# Nanobody variants against the PH domain of Rho guanine nucleotide exchange factor 6

The target is the PH domain of mouse Rho guanine nucleotide exchange factor 6, and the binder is a 118-residue nanobody. All structures and changes in binding here come from computation, not experiment.

Target sequence: DIKTLGNVIFMSQVVMQHGACEEKEERYFLLFSSVLIMLSASPRMSGFMYQGKIPIAGMVVNRLDEIEGSDCMFEITGSTVERIVVHCNNNQDFQEWMEQLNRLTK

Starting design: QWQLVESGGGLVQAGGSLRLSCTASGFNISDYSSGWYRQTAGNEREWVAFIFGPRFTHYADSVKGRFTISRDNAKNTVYLQMNSLKPEDTAVYYCATFSLEEIDNPSWGQGTPVTVSS

Numbering is sequential along each chain, with no antibody scheme. Residues belong to the binder unless marked as the target's.

The starting design covers a largely hydrophobic surface on the target's strands. In CDR3, L100 rests against target L30, F32 and I37, I103 against target L39, F48, M49 and Y50, and D104 against target M49. E101 meets target Y50 and forms a salt bridge with target K53.

In CDR2, F50 contacts target F48, P54 contacts target N7, and F52, F56 and H58 gather around target M11. D31 in CDR1 reaches target K3. Framework residue W47 touches target F48 and shares a backbone hydrogen bond with target S46. This is the first working design, and each mutant is built on and compared with the working design of the moment.

## 1. F56Y

F56Y is predicted to be tolerated, with no clear gain, and is not kept. F56 lies against target V8 and M11. Tyrosine preserves both contacts, reaches target F10 and hydrogen-bonds to the backbone of target M11. The new bond may only repay the cost of taking the hydroxyl out of water.

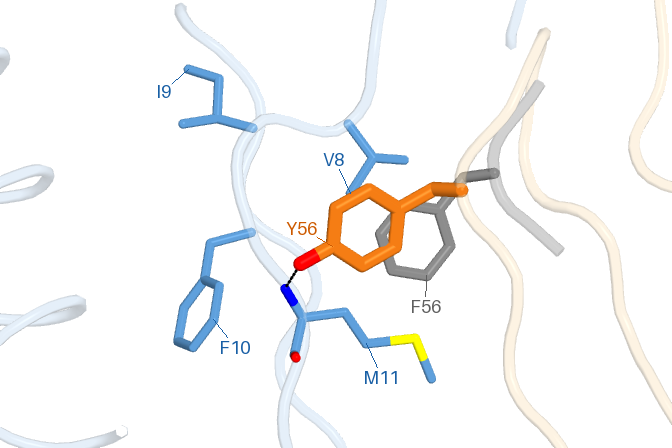
F56Y, with the old side chain in gray, the new one in orange and target V8, I9, F10 and M11 in blue. Throughout, dashed lines are the polar contacts of just the one model drawn; the text counts only contacts that most of the models share.

## 2. D104K

D104K is predicted to destabilize the complex and is dropped. Aspartate sits against target M49, whereas the lysine mutant cannot be placed reliably. Reversing the charge or lengthening the side chain could be responsible, but the old contact, with an uncharged methionine, does not settle which.

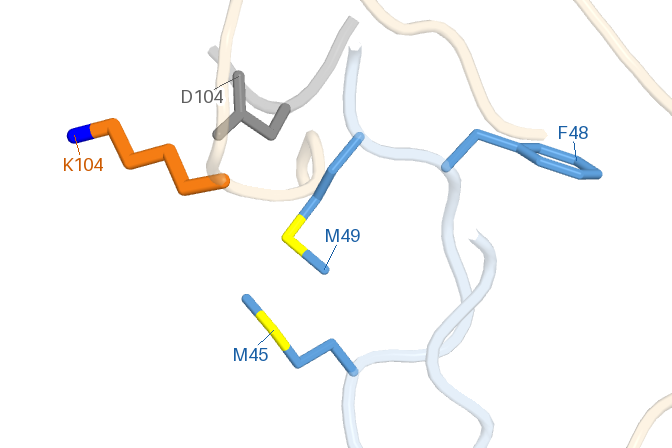
D104K beside target M45, F48 and M49.

## 3. S99N

S99N leaves predicted binding about the same, so the working design stands. Neither side chain holds a steady target contact from this CDR3 position. Elsewhere, F52 gains target L39 and F48, while W47 loses target F48 and H58 loses target M11. These shifts may roughly cancel.

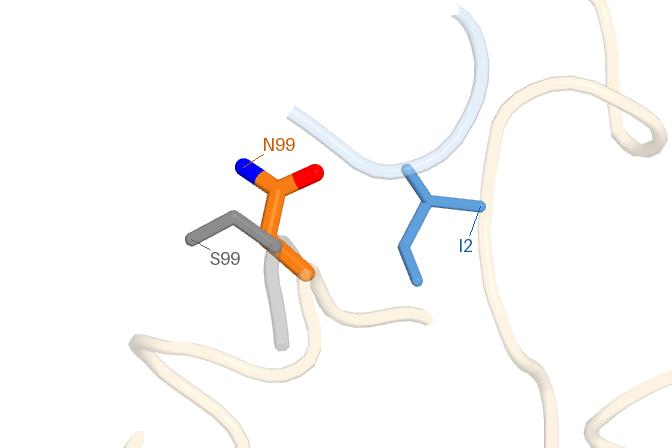
S99N shown with target I2.

## 4. F50W+L100F

F50W+L100F is a poorer predicted binder and is set aside. F50 normally meets target F48, and L100 fits against target L30, F32 and I37. The mutant has no dependable modelled arrangement. Enlarging two side chains already in the interface may crowd it, though neither can be blamed individually.

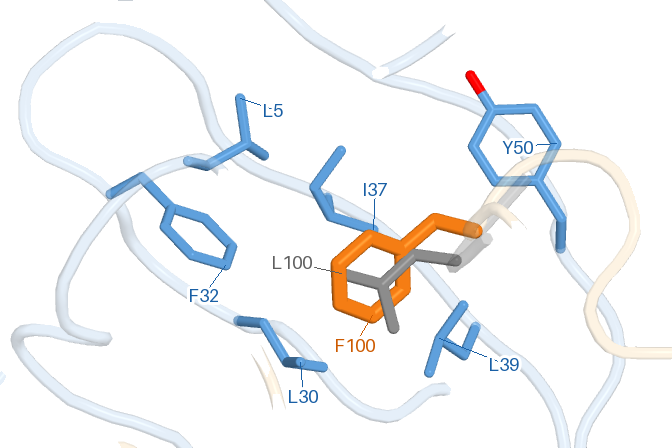
L100F among target L5, L30, F32, I37, L39 and Y50.

## 5. S30G+F52Y

S30G+F52Y gives a predicted loss and is not carried forward. S30 has no stable partner, while F52 lies on target M11 and L30. The mutant's placement is uncertain. A hydroxyl may be unwelcome on that nonpolar patch, or glycine may loosen CDR1.

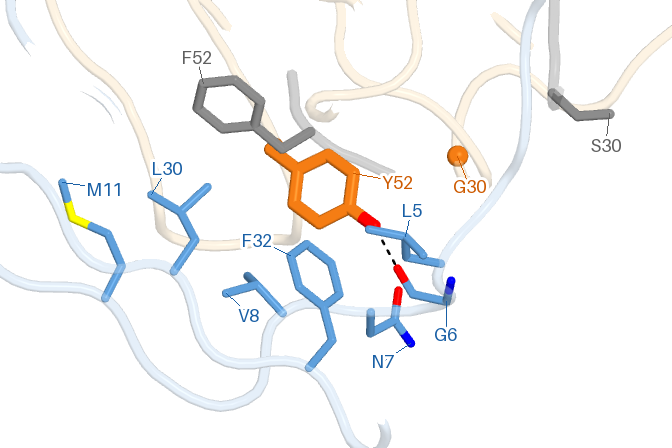
F52Y and S30G with target residues including N7, V8, M11 and L30.

## 6. D31F+P54A

D31F+P54A is predicted to be neutral, and the working design is unchanged. F31 touches target K3 as the aspartate does, while A54 gives up proline's contact with target N7. H58 trades its contact with target M11 for a hydrogen bond to target Y28. Neither original side chain appears essential here.

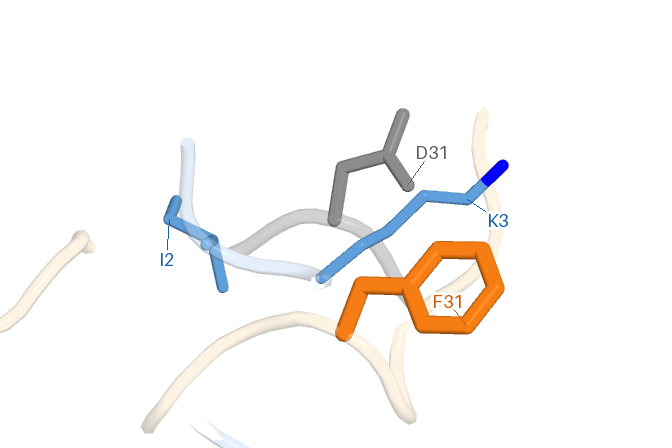
D31F next to target I2 and K3.

## 7. S30T+L100Y

S30T+L100Y is predicted to be tolerated but is not adopted. Position 30 still has no steady contact. Y100 retains target L30 and F32 but loses target I37, and the contacts of D31 with target K3 and H58 with target M11 also lapse. A ring can apparently be accommodated at position 100, with no evident benefit.

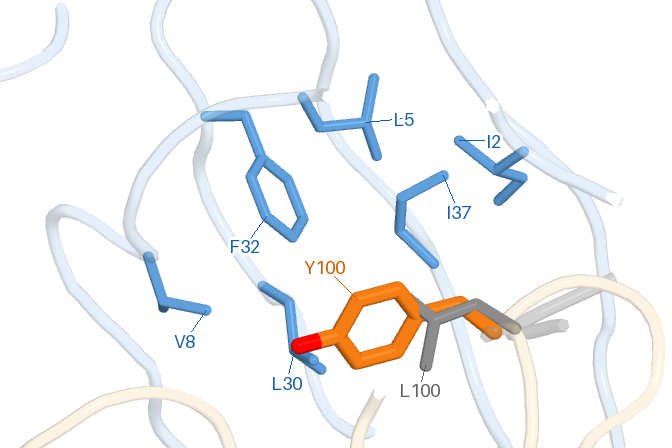
L100Y with target residues including L30, F32 and I37.

## 8. F50W+S99R

F50W+S99R is predicted to be damaging and is discarded. Of the original residues, only F50 steadily engages the target, at its F48, and the mutant yields no trustworthy geometry. Both mutants containing F50W fare poorly, which casts suspicion on the larger ring, although arginine could contribute here.

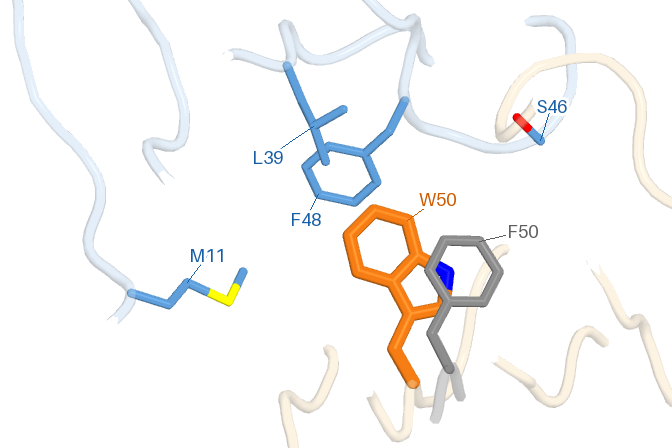
F50W near target M11, L39, S46 and F48.

## 9. I103Y+D104Y

I103Y+D104Y is predicted to destabilize the complex, so neither mutation is kept. I103 nestles among target L39, F48, M49 and Y50, with D104 alongside target M49. The new contacts cannot be assigned with confidence. Adjacent tyrosines may be too bulky, and removing the acid may also matter, as it might in D104K.

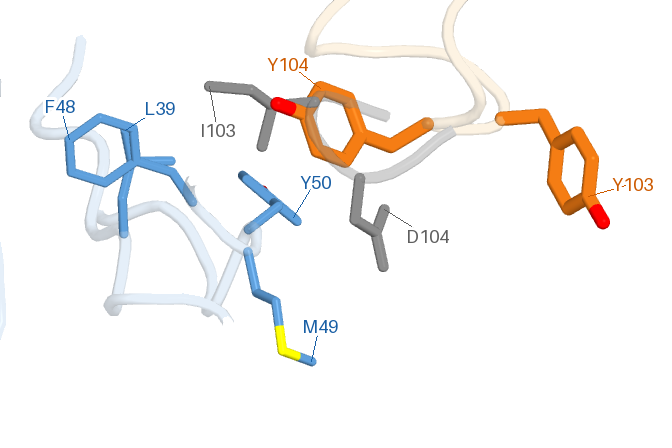
I103Y+D104Y laid onto the earlier design's pose, with target L39, F48, M49 and Y50.

## 10. P54N+D104E

P54N+D104E is predicted to be advantageous and becomes the working design. N54 lacks proline's contact with target N7, while E104 keeps both the negative charge and the contact with target M49. Framework Y37 now touches target S46 and hydrogen-bonds to its backbone, F52 gains target L39, and H58 loses target M11. The benefit may come from this wider resettling, and it cannot be assigned to either mutation alone.

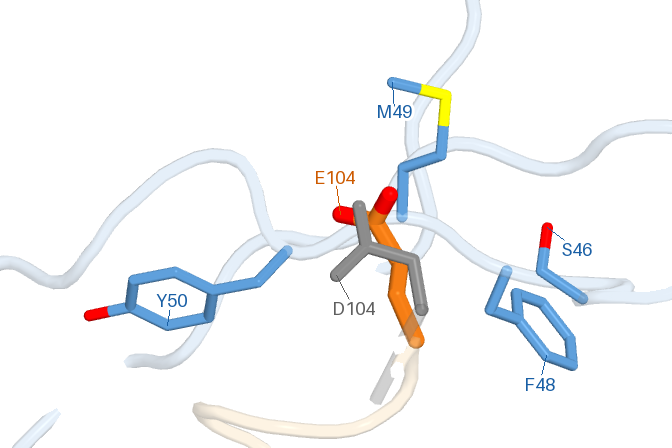
D104E beside target S46, F48, M49 and Y50.

## 11. F56Y

On the new working design, F56Y again makes little predicted difference, and phenylalanine stays. F56 here runs along target V8, I9, F10 and M11. Tyrosine keeps all but target I9 and shows no hydrogen bond this time. The ring common to both residues probably supplies what this position needs.

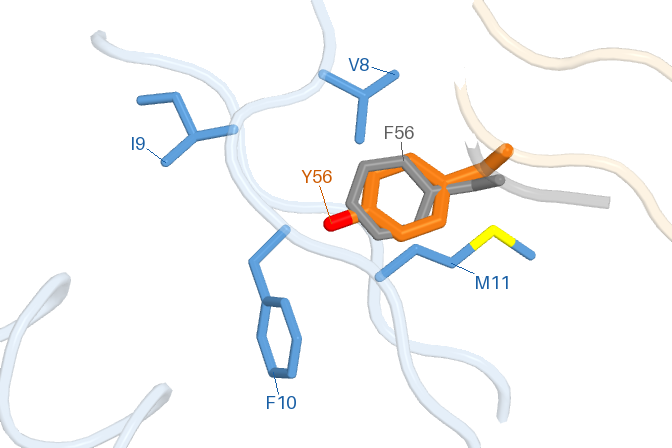
F56Y along target V8, I9, F10 and M11.

## 12. Y32Q+L100F

Y32Q+L100F is a poorer predicted binder and is dropped. Y32 grazes target K3, and Q32 is similarly marginal at target I2. F100 keeps leucine's partners and adds target L5, L39 and Y50, so more contact does not ensure a better design. The ring may fit with strain, but since tyrosine is tolerated there in mutant 7, the loss of Y32 could equally be responsible.

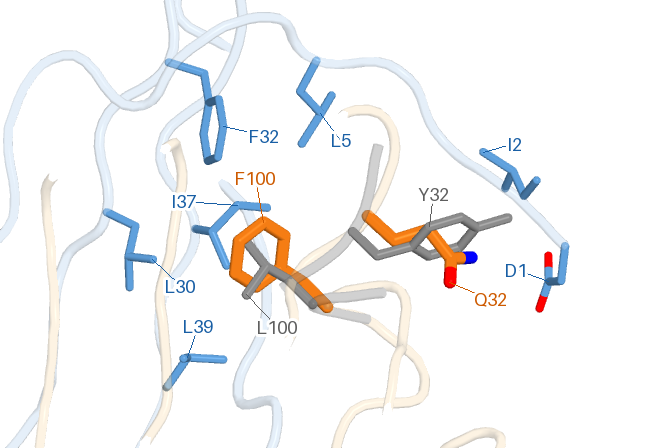
L100F and Y32Q with target residues including I2, L5, L30, F32, I37 and L39.

## 13. L100V

L100V brings a large predicted gain and joins the working design. Valine holds target L30, F32 and I37 and, though shorter than leucine, also reaches target L39. Its compact, branched side chain may let the binder settle more snugly against the strands.

Elsewhere, W47 gains a backbone hydrogen bond with target M45, F50 meets target S46, and N54 hydrogen-bonds to target N7. In exchange, the hydrogen bonds from Y37 to target S46 and from H58 to target Y28 disappear, as does the contact of I103 with target M49.

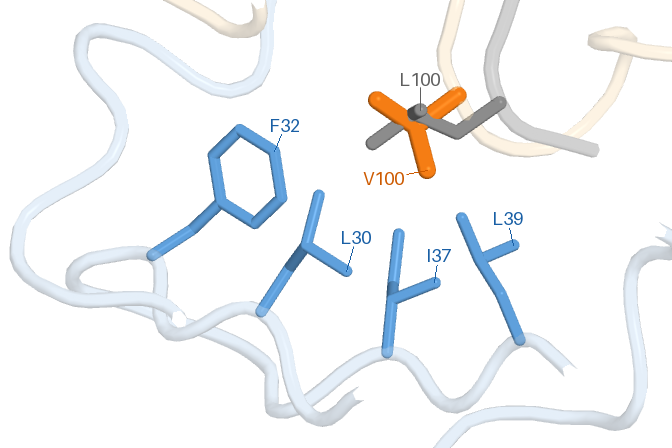
L100V among target L30, F32, I37 and L39.

## 14. Y32V+E104D

Y32V+E104D is predicted to be damaging and is not retained. The shorter side chains give up the faint contact of Y32 with target I2 and the contact of E104 with target M49. N54 also loses its hydrogen bond to target N7, and V100 loses target L39. The interface seems to loosen beyond the mutated sites, through either mutation or both.

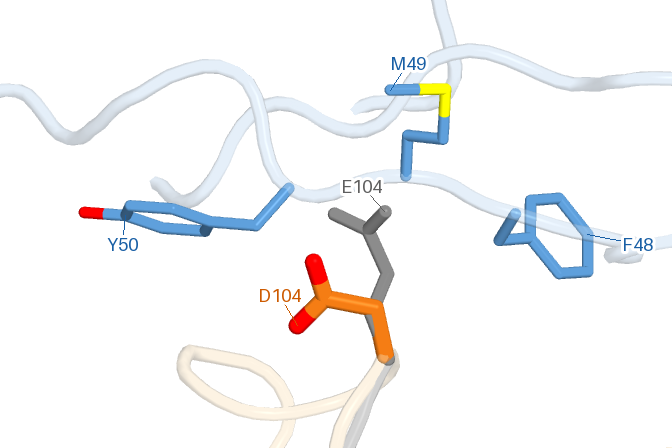
E104D near target F48, M49 and Y50.

## 15. D31N+I103Y

D31N+I103Y is predicted to destabilize the complex severely and is rejected. D31 only brushes target T4, whereas I103 sits against target L39 and F48. No reliable pose emerges for the mutant. Together with mutant 9, this suggests that tyrosine fits poorly at position 103, though it is never tested alone.

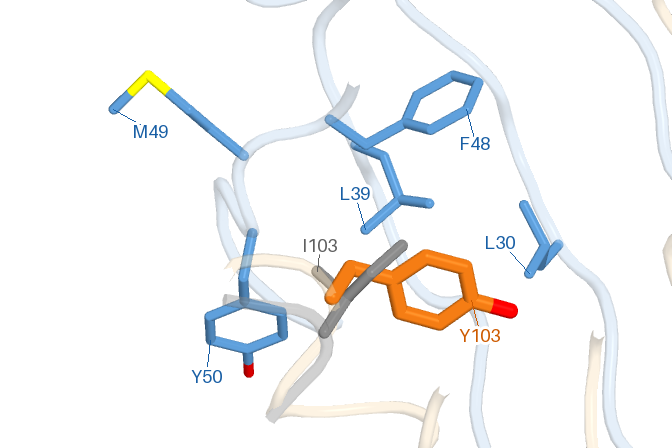
I103Y with target L30, L39, F48, M49 and Y50.

## 16. H58Y+E104D

H58Y+E104D is predicted to be tolerated, leaving the working design as it is. Y58 keeps histidine's contacts with target M11, Y28 and F48, while D104 leaves target M49 and just skims target S46. As in mutant 14, N54 loses its bond to target N7 and V100 loses target L39. Here, however, F50 gains target G47 and I103 regains target M49, which may compensate.

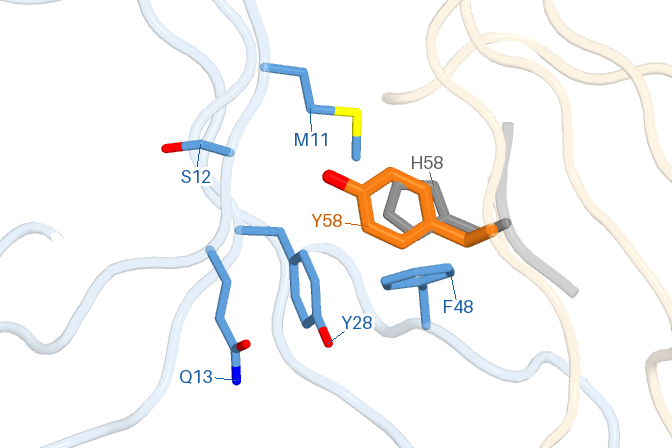
H58Y beside target M11, S12, Q13, Y28 and F48.

## 17. Y32W

Y32W produces a predicted loss, so tyrosine remains. A glancing contact with target I2 gives way to tryptophan resting on target D1, at the start of the chain. These contacts do not explain the result. One possibility is that Y32 helps to shape the binder's own loops.

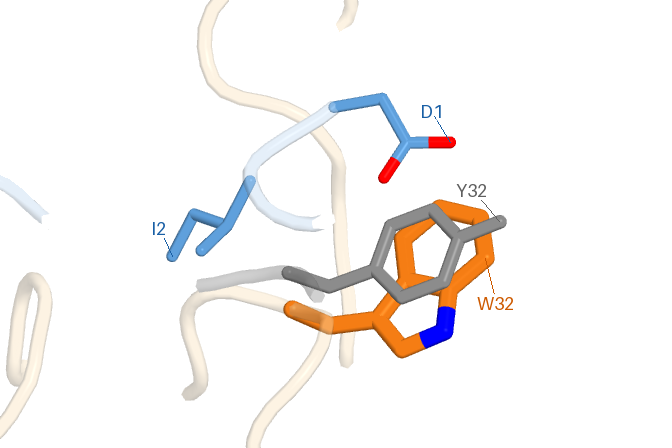
Y32W next to target D1 and I2.

## 18. N54D+S99V

N54D+S99V is predicted to stabilize the complex and is carried forward. D54 keeps the hydrogen bond to target N7, adds another involving backbone, and lies against that residue. V99 contacts target K3, where serine has no steady partner.

D31 also gains a backbone hydrogen bond with target G6, Y32 meets target L5, and R55 hydrogen-bonds to the backbone of target I9. A closer fit along the target's N-terminal stretch plausibly explains the result, though each mutation's share is unknown.

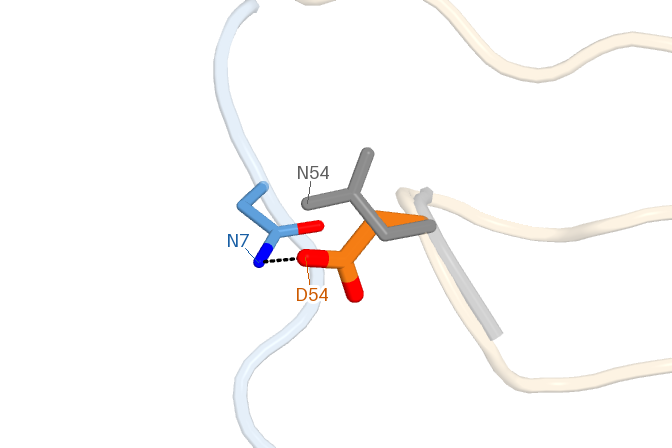
N54D beside target N7.

## The final design

The best design is mutant 18, a far better predicted binder than the start, with a confidently modelled interface. Relative to the start, it carries P54D+S99V+L100V+D104E.

Final sequence: QWQLVESGGGLVQAGGSLRLSCTASGFNISDYSSGWYRQTAGNEREWVAFIFGDRFTHYADSVKGRFTISRDNAKNTVYLQMNSLKPEDTAVYYCATFVVEEIENPSWGQGTPVTVSS

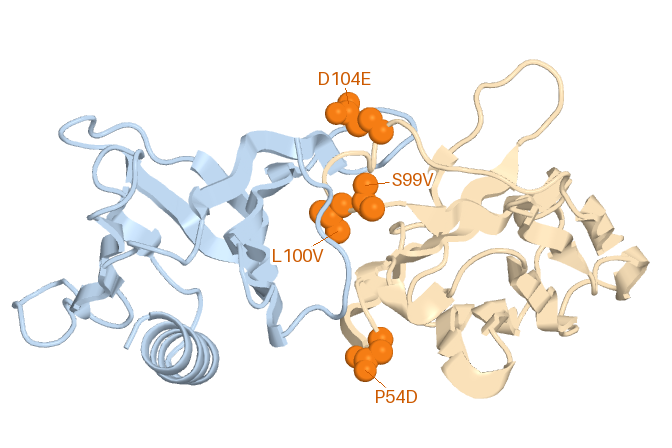
The whole final complex, with the target in pale blue, the binder in pale orange and side chains that differ from the start as orange spheres.

## What this target wants from a binder

The predictions favor compact aliphatic side chains on the hydrophobic strands: V100 against target L30, F32, I37 and L39, and I103 against target L39 and F48. Valine at 100 has the clearest support, because its large predicted gain comes from a single mutation. Nearby, the rings of F50, F52, F56 and H58 cover the surface around target M11 and F48. Tyrosine is tolerated at 56, and at 58 alongside E104D.

Around this core, the favored design makes polar contacts, with D54 at target N7, backbone hydrogen bonds from D31 and W47, and a salt bridge from the unvaried E101 to target K53. The predictions also favor glutamate at 104 and valine at 99, although these, like D54, enter as part of a pair.

They disfavor lysine at 104 and tryptophan at 32, each tested alone. Paired mutations also argue, less firmly, against tryptophan at 50, tyrosine at 52 or 103, phenylalanine at 100 and smaller replacements for Y32. Overall, predicted binding to this target benefits more from a close fit than from added bulk.